# A nanobody against a head-tail adaptor protein

A phenylalanine on a helix marks this site on the head-tail adaptor protein from Eubacteriales. Next to it is a glutamate, and the surrounding strands and loops mix hydrophobic and polar side chains. All structures and binding effects described here were computed, and none were measured.

Target sequence: MWDEQIELIKTNQEGDDAGDCIQTEGQSRKVFIIKKEISQNEFYKAHSEGFKIALKFEMNAFEYENEMKVKYEGITYNVIRTFKNNELIEITVGSETHGTT

Starting nanobody: QVQLQESGGGLVQAGGSLRLSCAASGYTGSIPVFGWYRQAPGKEREFVAAIYISGRTYYADSVKGRFTISRDNAKNTVYLQMNSLKPEDTAVYYCAAGGYSPSSNWYWGQGTQVTVSS

Folding the sequences together gives this model.
């Protein structure tokens, strides 16, 4: 039995009356993952990019459709990078200092 | 343990259709996910399609709109309807079965040859 899931959240781009694009959260779906340890180097790299929290997940590559946002344990993260290895993909995600309460 | 048997491969002219079947045995209950993969000579195995027990489907971009994956949960059988076949679809097609977890063991069939002539 698989214990952990994340929500992959599609982001939609919409134009406003001025023609600017805005992002909105679209549909989400749950996928099963394995939470992986993040290395010290990966942590510092994420921090240099402005993220204070970084997590890494592994999932089946066919399930990833280039979503830019991930929800895990009630917190929404941004996808920082992906790494595909055969049938699996590692997704590194990060959260900036937002206590979204 | 879990055994997968593909059938339905063969030779077909470009533009034609084939329907692959794969029956799973030795699994208690319904298989959480079935997949189809293919491997052409000299190339790496590539993903074609997957279907979860819920009915959620995934397709490789190269086959979207032409291939349809489906399953019969009562028979633990997965199907691949291949339409508008192209010579580039020529490969050995493998059935795969797995659990929900990416760390689950994937079981693989022996493969069935699909050849699309021009």
């Amino acid at each position: 039995m698989w214990d952990e899931q994340i929500e992959l959240i599609k982001t939609n781009q919409e134009g406003d009356d001025a023609g600017d694009c805005i992002q909105t959260e679209g549909q989400s779906r749950k996928v099963f993952i394995i939470k992986k340890e993040i290395s010290q180097n990966e942590f510092y790299k994420a921090h240099s990019e402005g993220f204070k929290i970084a997590l890494k997940f592994e999932m089946n590559a066919f399930e990833y459709e280039n979503e830019m946002k991930v929800k895990y344990e009630g917190i929404t993260y941004n996808v920082i990078r992906t790494f595909k290895n055969n049938e699996l993909i590692e997704i590194t995600v990060g959260s900036e200092t937002h206590g979204t309460t | 343990q879990v055994q997968l048997q593909e059938s339905g491969g063969g030779l077909v002219q470009a533009g034609g259709s084939l329907r692959l079947s794969c029956a799973a045995s030795g699994y208690t209950g319904s298989i959480p996910v079935f997949g189809w993969y293919r491997q052409a000579p000299g190339k790496e195995r590539e993903f074609v399609a997957a279907i979860y027990i819920s009915g959620r489907t995934y397709y490789a971009d190269s086959v979207k709109g032409r291939f349809t994956i489906s399953r019969d949960n009562a028979k633990n059988t997965v199907y691949l309807q291949m339409n508008s076949l192209k010579p580039e679809d020529t490969a050995v097609y493998y059935c795969a079965a797995g659990g929900y977890s990416p760390s689950s063991n994937w079981y693989w069939g022996q493969g069935t040859q699909v050849t699309v002539s021009s």

In the starting model, that phenylalanine, target F62, lay against binder F47, A50, Y52, Y58 and W106. Binder Y52 also hydrogen-bonded to target E63. The binder's CDR3 loop reached target F32, I33, I34 and M59, while framework residues Y37 and R45 met target E87. Each variant was built from the best design so far, called the parent sequence, and compared with it.

## The CDR loops around target F62, F32 and I34

P32K/S54D/S101G, applied to the starting nanobody, yielded a binder predicted to be about equivalent to it. Binder positions 32 and 54 made no lasting contact before or after. S101 had only grazed target F32 and I34, and with glycine there, both G101 and binder S103 hydrogen-bonded to target N60, while binder P102 left target I33. The new bonds brought no evident net benefit, and the edits were not kept.

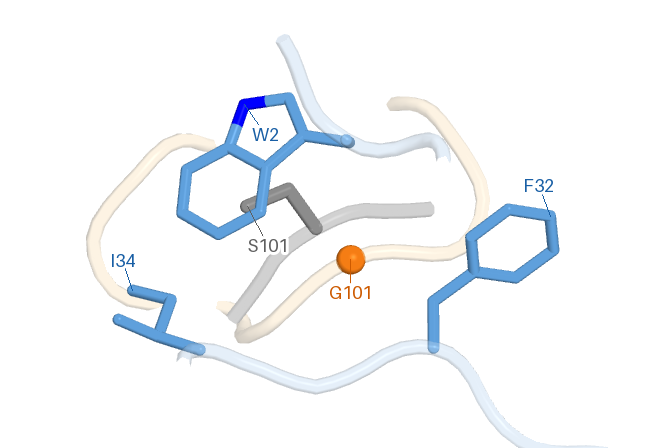
S101G is shown near target W2, F32 and I34, with the old side chain in gray, the new residue in orange and target residues in blue. Here and below, any dashes link polar atoms that lie close in one sampled model; the description keeps to bonds found in a majority of the models.

Y52K/S103Y/W106T likely made the nanobody a looser binder than the parent sequence. Binder Y52 and W106 had both rested on target F62, and S103 on target I34. The variant could not be placed reliably, so its contacts were unknown. Losing aromatic cover on F62 was a plausible cost, even though lysine might in principle pair with target E63.

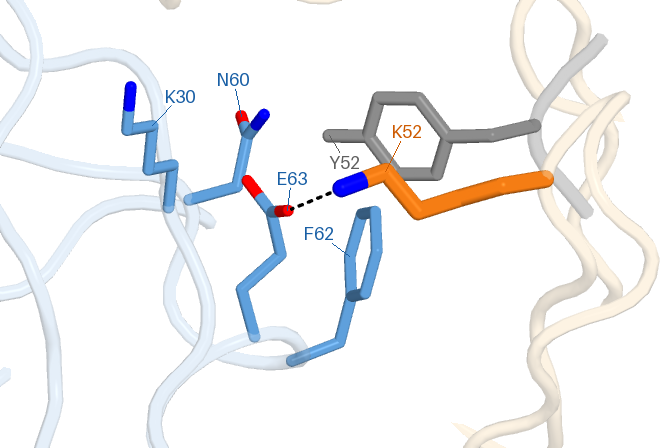
Y52K is shown with target K30, N60, F62 and E63.

Y52N/Y58M/Y100K appeared to impair binding in the prediction. Binder Y52 and Y58 had lain against target F62 and E63, and Y100 against target F32. Tyrosine offers both a broad ring and a hydrogen-bonding hydroxyl, a combination none of the replacements supplied. No dependable pose emerged to show which loss mattered.

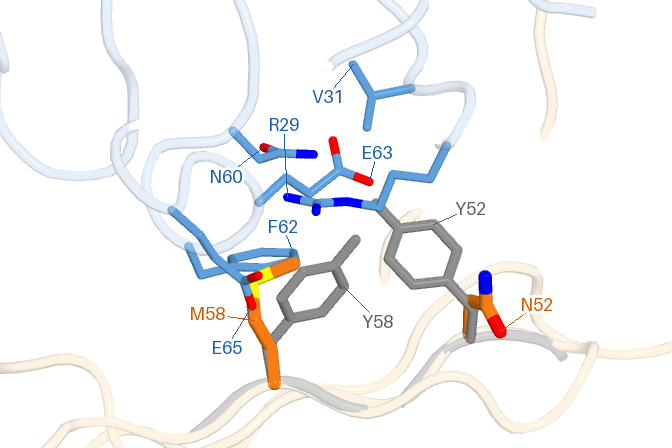
Y58M and Y52N are overlaid on the parent pose near target R29, F62 and E63.

After A50G/R56D/P102G, the binder showed a loss in predicted affinity. Binder R56 had sat close to the like-charged target R29, so aspartate might have been expected to help. However, the glycines removed side chains that had touched target F62 (from A50) and target I33, I34 and M59 (from P102), and may have loosened the backbone. The variant's placement was uncertain.

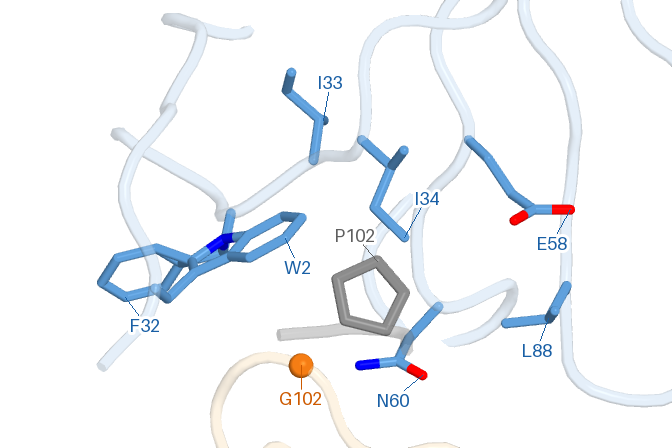
P102G is overlaid on the parent pose near target I33, I34 and N60.

Y52R/Y100W/S103P yielded a binder computed to be looser, with no trustworthy pose. The original residues had met target F62 and E63, F32, and I34, respectively. Arginine gave up the tyrosine ring, and proline may have constrained CDR3 unfavorably, but the effects could not be separated.

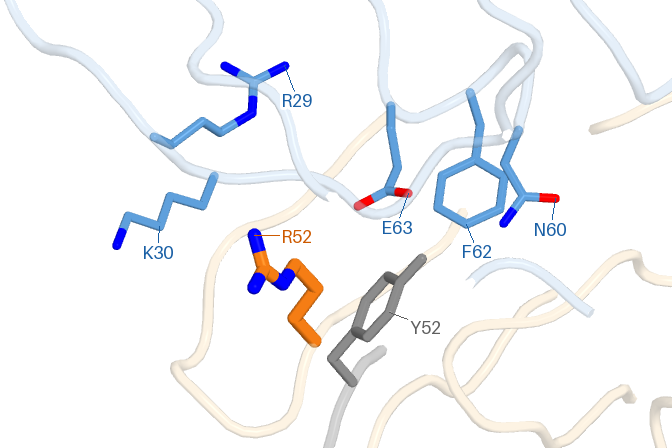
Y52R is shown with target R29, N60, F62 and E63.

A50E/S101R/S103Q likely weakened binding relative to the parent sequence. The small binder A50 had fitted against target F62, and both serines had lain beside target I34. Placing a carboxylate against a hydrophobic ring is generally costly, although without a settled pose this explanation remained an inference.

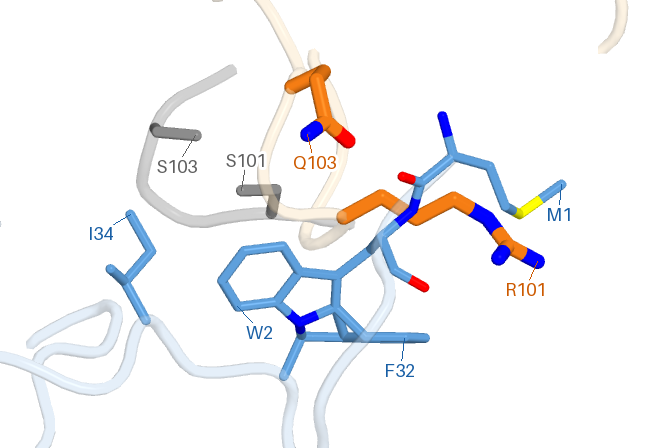
S101R and S103Q are overlaid on the parent pose near target W2, F32 and I34.

A50L/Y100D/S101G appeared to impair modelled binding and left the binder's position unresolved. Leucine may have been too large for the space A50 occupied beside target F62, and aspartate could not reproduce the packing of Y100 on target F32. S101G, already seen in a neutral variant, was a less likely cause.

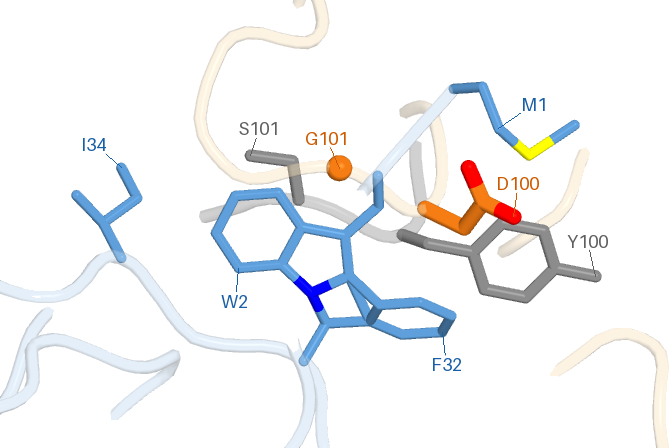
Y100D and S101G are overlaid on the parent pose near target W2, F32 and I34.

After Y100W/S101T/P102D, expected affinity fell below that of the parent sequence. This stretch of CDR3 had contacted target F32, I33, I34 and M59, all hydrophobic. Aspartate in place of proline may have suited that surface poorly, but the model gave no reliable new contacts.

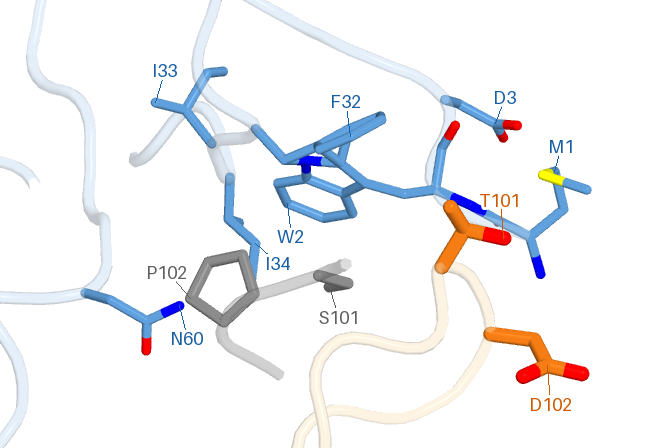
P102D and S101T are overlaid on the parent pose near target F32, I33 and I34.

Y52R/S103D/W106V yielded a looser binder in the prediction, again without a clear pose. The edits removed the rings of binder Y52 and W106 from target F62 and introduced a charge where S103 had met target I34. Any of these could have contributed, and the starting nanobody remained the parent sequence.

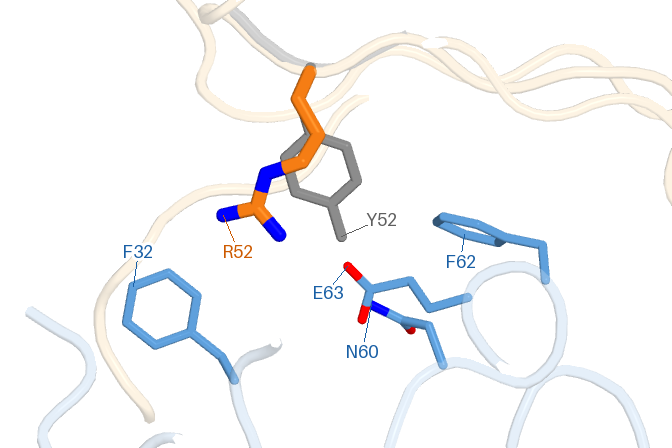
Y52R is overlaid on the parent pose near target F32, N60, F62 and E63.

## CDR3 and the target strand from E58 to N60

P102R/S104I/W106Y likely made the nanobody a tighter binder, and the variant became the parent sequence. Binder S104 had made no lasting contact, whereas in the shifted pose I104 packed against target I34, E58, M59 and L88 and formed a backbone hydrogen bond with E58. R102 exchanged the proline's packing for a backbone hydrogen bond with target K36. Where W106 had touched target F62, Y106 hydrogen-bonded to target N60 and lay against target E87 and L88.

Elsewhere, binder S103 gained a hydrogen bond to target E58, and binder Y100 left target F32. The fit of a branched hydrophobic side chain at position 104 offered an attractive explanation, but no variant tested it alone.

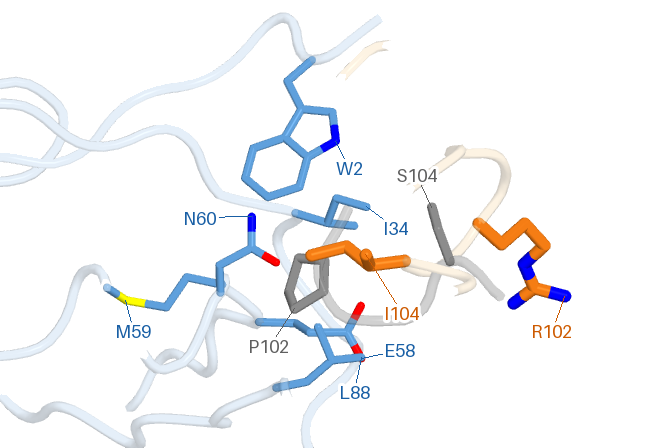
P102R and S104I are shown near target I34, E58, M59 and L88, with the old binder overlaid on the new pose.

G98L appeared to improve predicted binding greatly and was carried forward. The glycine had made no stable contact, and the leucine only brushed target N60. Binder Y52 even lost its hydrogen bond to N60 and its packing on target F62, and binder S103 lost its bond to target E58. The contacts therefore did not explain the gain. Leucine may have steadied CDR3, since it allows fewer backbone conformations than glycine.

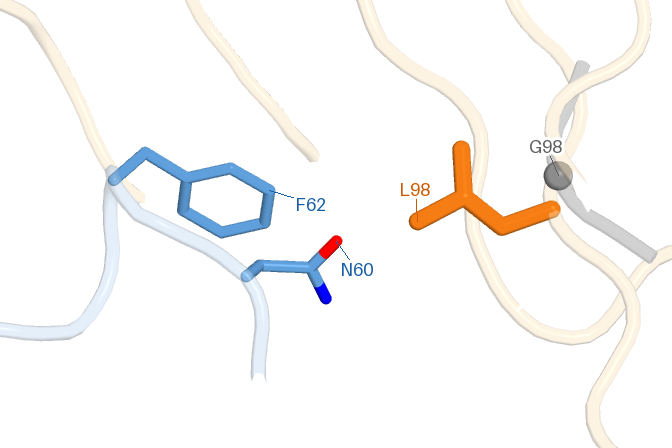
G98L is shown with target N60 and F62.

After P32D/L98F/Y106A, the binder showed a large loss in computed affinity and could not be placed with confidence. Binder P32 had made no lasting contact, but alanine removed the ring and hydroxyl with which Y106 had engaged target N60, E87 and L88. Replacing the favorable L98 with a bulkier residue may have added to the cost.

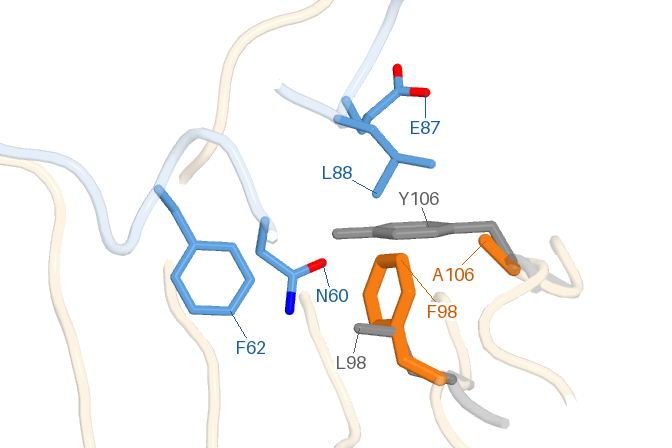
Y106A and L98F are overlaid on the parent pose near target N60, F62, E87 and L88.

Y52I/Y100G/S101R yielded a binder predicted to be far looser. I52 touched target F62 but lacked the tyrosine's contacts with target F32 and E63, and G100 lacked the hydrogen bond from Y100 to target N60. The pose shifted, and the backbone of R101 paired with that of target W2. Binder I104 lost its bond to target E58, and binder Y106 left target L88. The new contacts apparently failed to compensate for those surrendered.

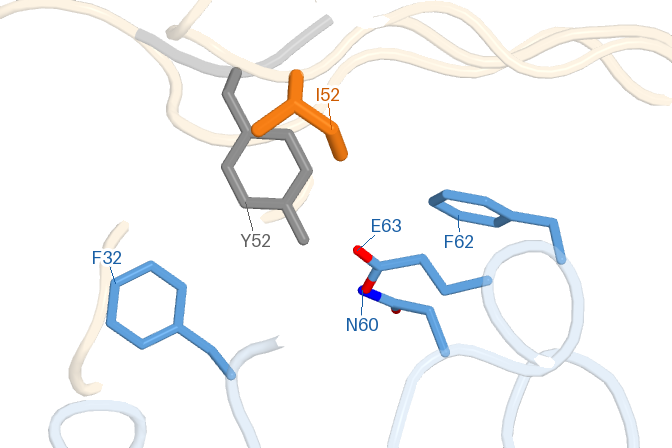
Y52I is shown with target F32, N60, F62 and E63.

## CDR1, CDR2 and the target's amino terminus

F34Y/I53W/S54D likely tightened binding, and the variant became the parent sequence. None of these binder positions had made a lasting contact, and Y34 still made none. W53 now lay against target M1 and F32, hydrophobic partners suited to a broad indole ring, while D54 grazed F32. Binder Y52 regained its contacts with target N60 and F62, and binder R56 hydrogen-bonded to target Q5. The tryptophan was a plausible contributor, though its share was not isolated.

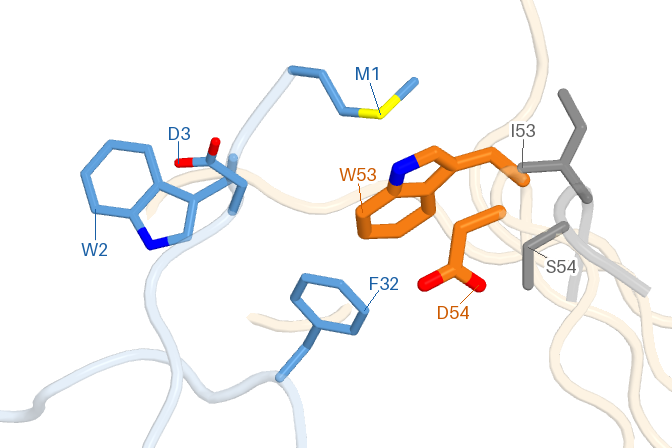
I53W and S54D are shown with target M1, W2, D3 and F32.

P32K/V33A/G99V appeared to impair modelled binding severely. None of the replaced binder residues had touched the target consistently, and the variant had no reliable pose, so contacts offered no explanation. P32K had been tolerated in an earlier combination, which raised the possibility that V33 or G99 supported the shape of the loops.

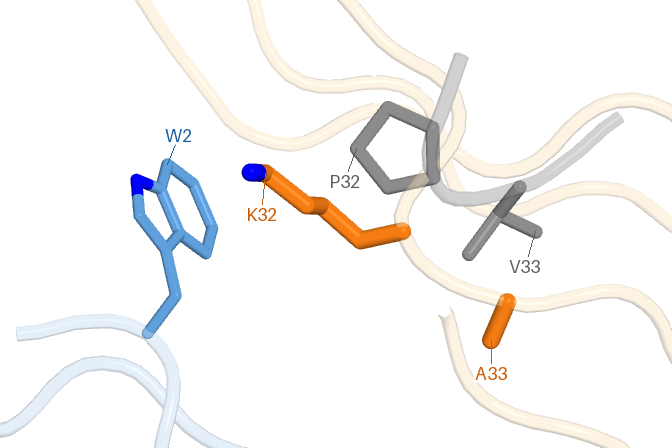
P32K and V33A are shown with target W2.

## CDR3 beside target W2, I34 and N60

After S101G alone, predicted affinity was roughly level with that of the parent sequence. The serine had grazed target W2 and I34, and the glycine still grazed I34, while binder D54 settled against target F32. The serine side chain seemed to contribute little, and the edit was not kept.

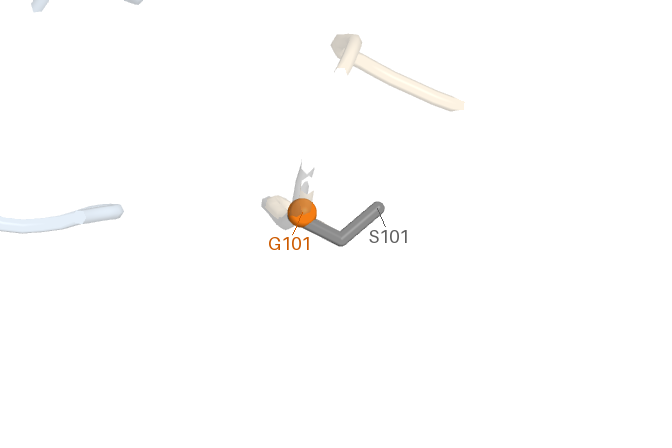
S101G is shown with no target residue close enough to be drawn.

G99V alone yielded a binder computed to be about equivalent to the parent sequence, and it too was set aside. Neither residue made a lasting target contact. This tolerance suggested that the large loss with P32K/V33A/G99V arose from the CDR1 edits, perhaps V33A, or from the combination.

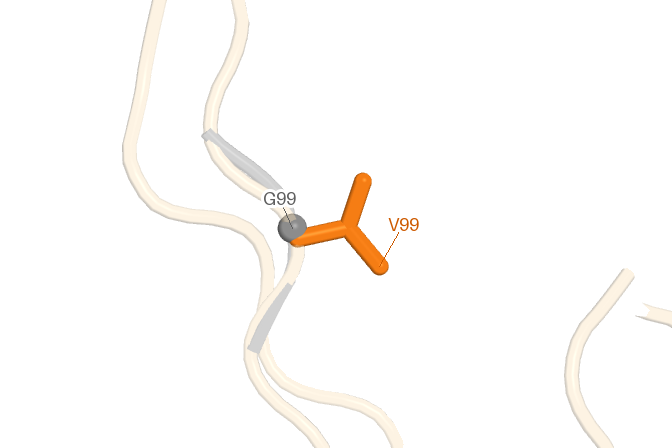
G99V is shown with no target residue near enough to appear.

S101G/R102S/Y106F likely made the nanobody a looser binder. G101 still brushed target I34, and S102 preserved the backbone hydrogen bond with target K36. F106 stayed against target E87 and L88 but, lacking a hydroxyl, lost the bond to target N60. Because S101G alone had been neutral, that bond was a reasonable suspect, although a role for the arginine could not be excluded.

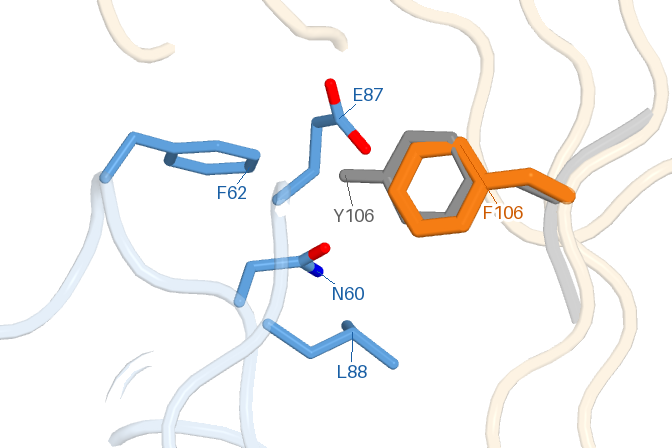
Y106F is shown with target N60, F62, E87 and L88.

R56K/L98F/Y100W appeared to impair predicted binding greatly. Binder R56 had hydrogen-bonded to target Q5 and the backbone of target K30 while lying on target F32, whereas lysine, despite its equal charge, merely grazed K30. F98 pressed against target N60 and F62, and W100 spread over target W2, D3, F32 and I34 but lost the tyrosine's bond to N60. Binder R102 and S103 also lost their bonds to target K36, and binder Y52 its packing on target E63. The larger rings may have gained surface at the expense of these interactions.

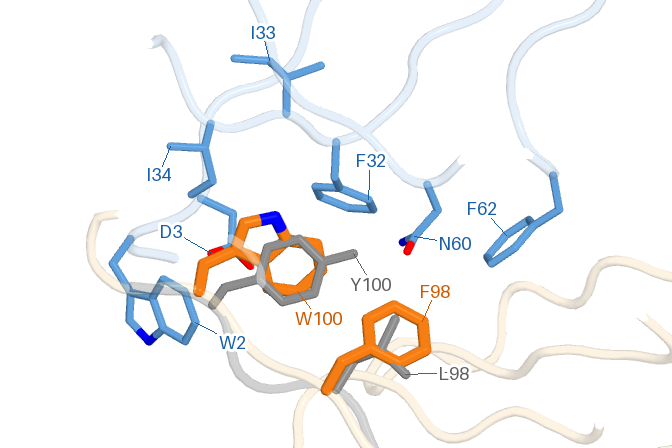
Y100W and L98F are shown with target W2, F32, I34, N60 and F62.

## The interface as a whole

The best design carried F34Y/I53W/S54D/G98L/P102R/S104I/W106Y. It was predicted to bind far better than the starting nanobody, and its interface was modelled with confidence.

Final sequence: QVQLQESGGGLVQAGGSLRLSCAASGYTGSIPVYGWYRQAPGKEREFVAAIYWDGRTYYADSVKGRFTISRDNAKNTVYLQMNSLKPEDTAVYYCAALGYSRSINYYWGQGTQVTVSS

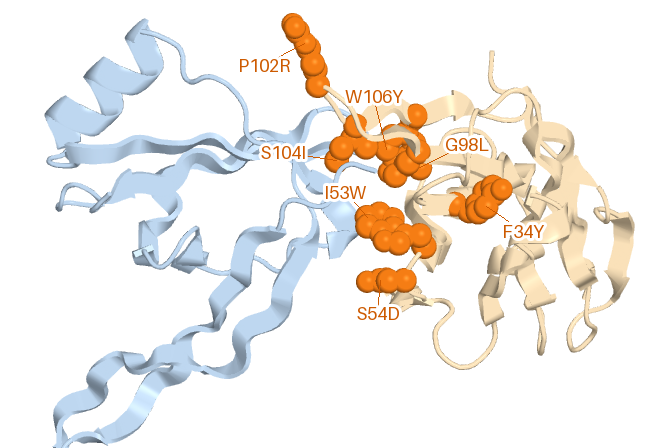
The final complex is shown with the target in pale blue, the binder in pale orange and the side chains that differ from the start as orange spheres.

The predictions favored a binder that surrounded target F62 with F47, a small A50, and Y52 and Y58, both tyrosines also hydrogen-bonding to target E63. Beside them, the favored design covered target M1 and F32 with tryptophan at 53 and reached target Q5 and K30 with arginine at 56. Framework Y37, R45 and W108 held target E87, the arginine through a salt bridge.

In CDR3, the predictions favored leucine at 98, the only edit to give a gain on its own. They also favored a hydrophobic isoleucine at 104 against target M59 and L88, tyrosines at 100 and 106 bonded to target N60, and hydrogen bonds from positions 102 and 103 to target K36. Binder positions 99 and 101 tolerated the single edits tried.

The changes to avoid were inferred from combined edits and were therefore less certain. Predicted binding fell in every variant that replaced binder V33, A50, Y52, R56, Y58 or Y100, put phenylalanine at 98, or removed the hydroxyl of Y106. Overall, the predictions favored side chains that both packed and hydrogen-bonded over replacements that only matched their charge or added bulk.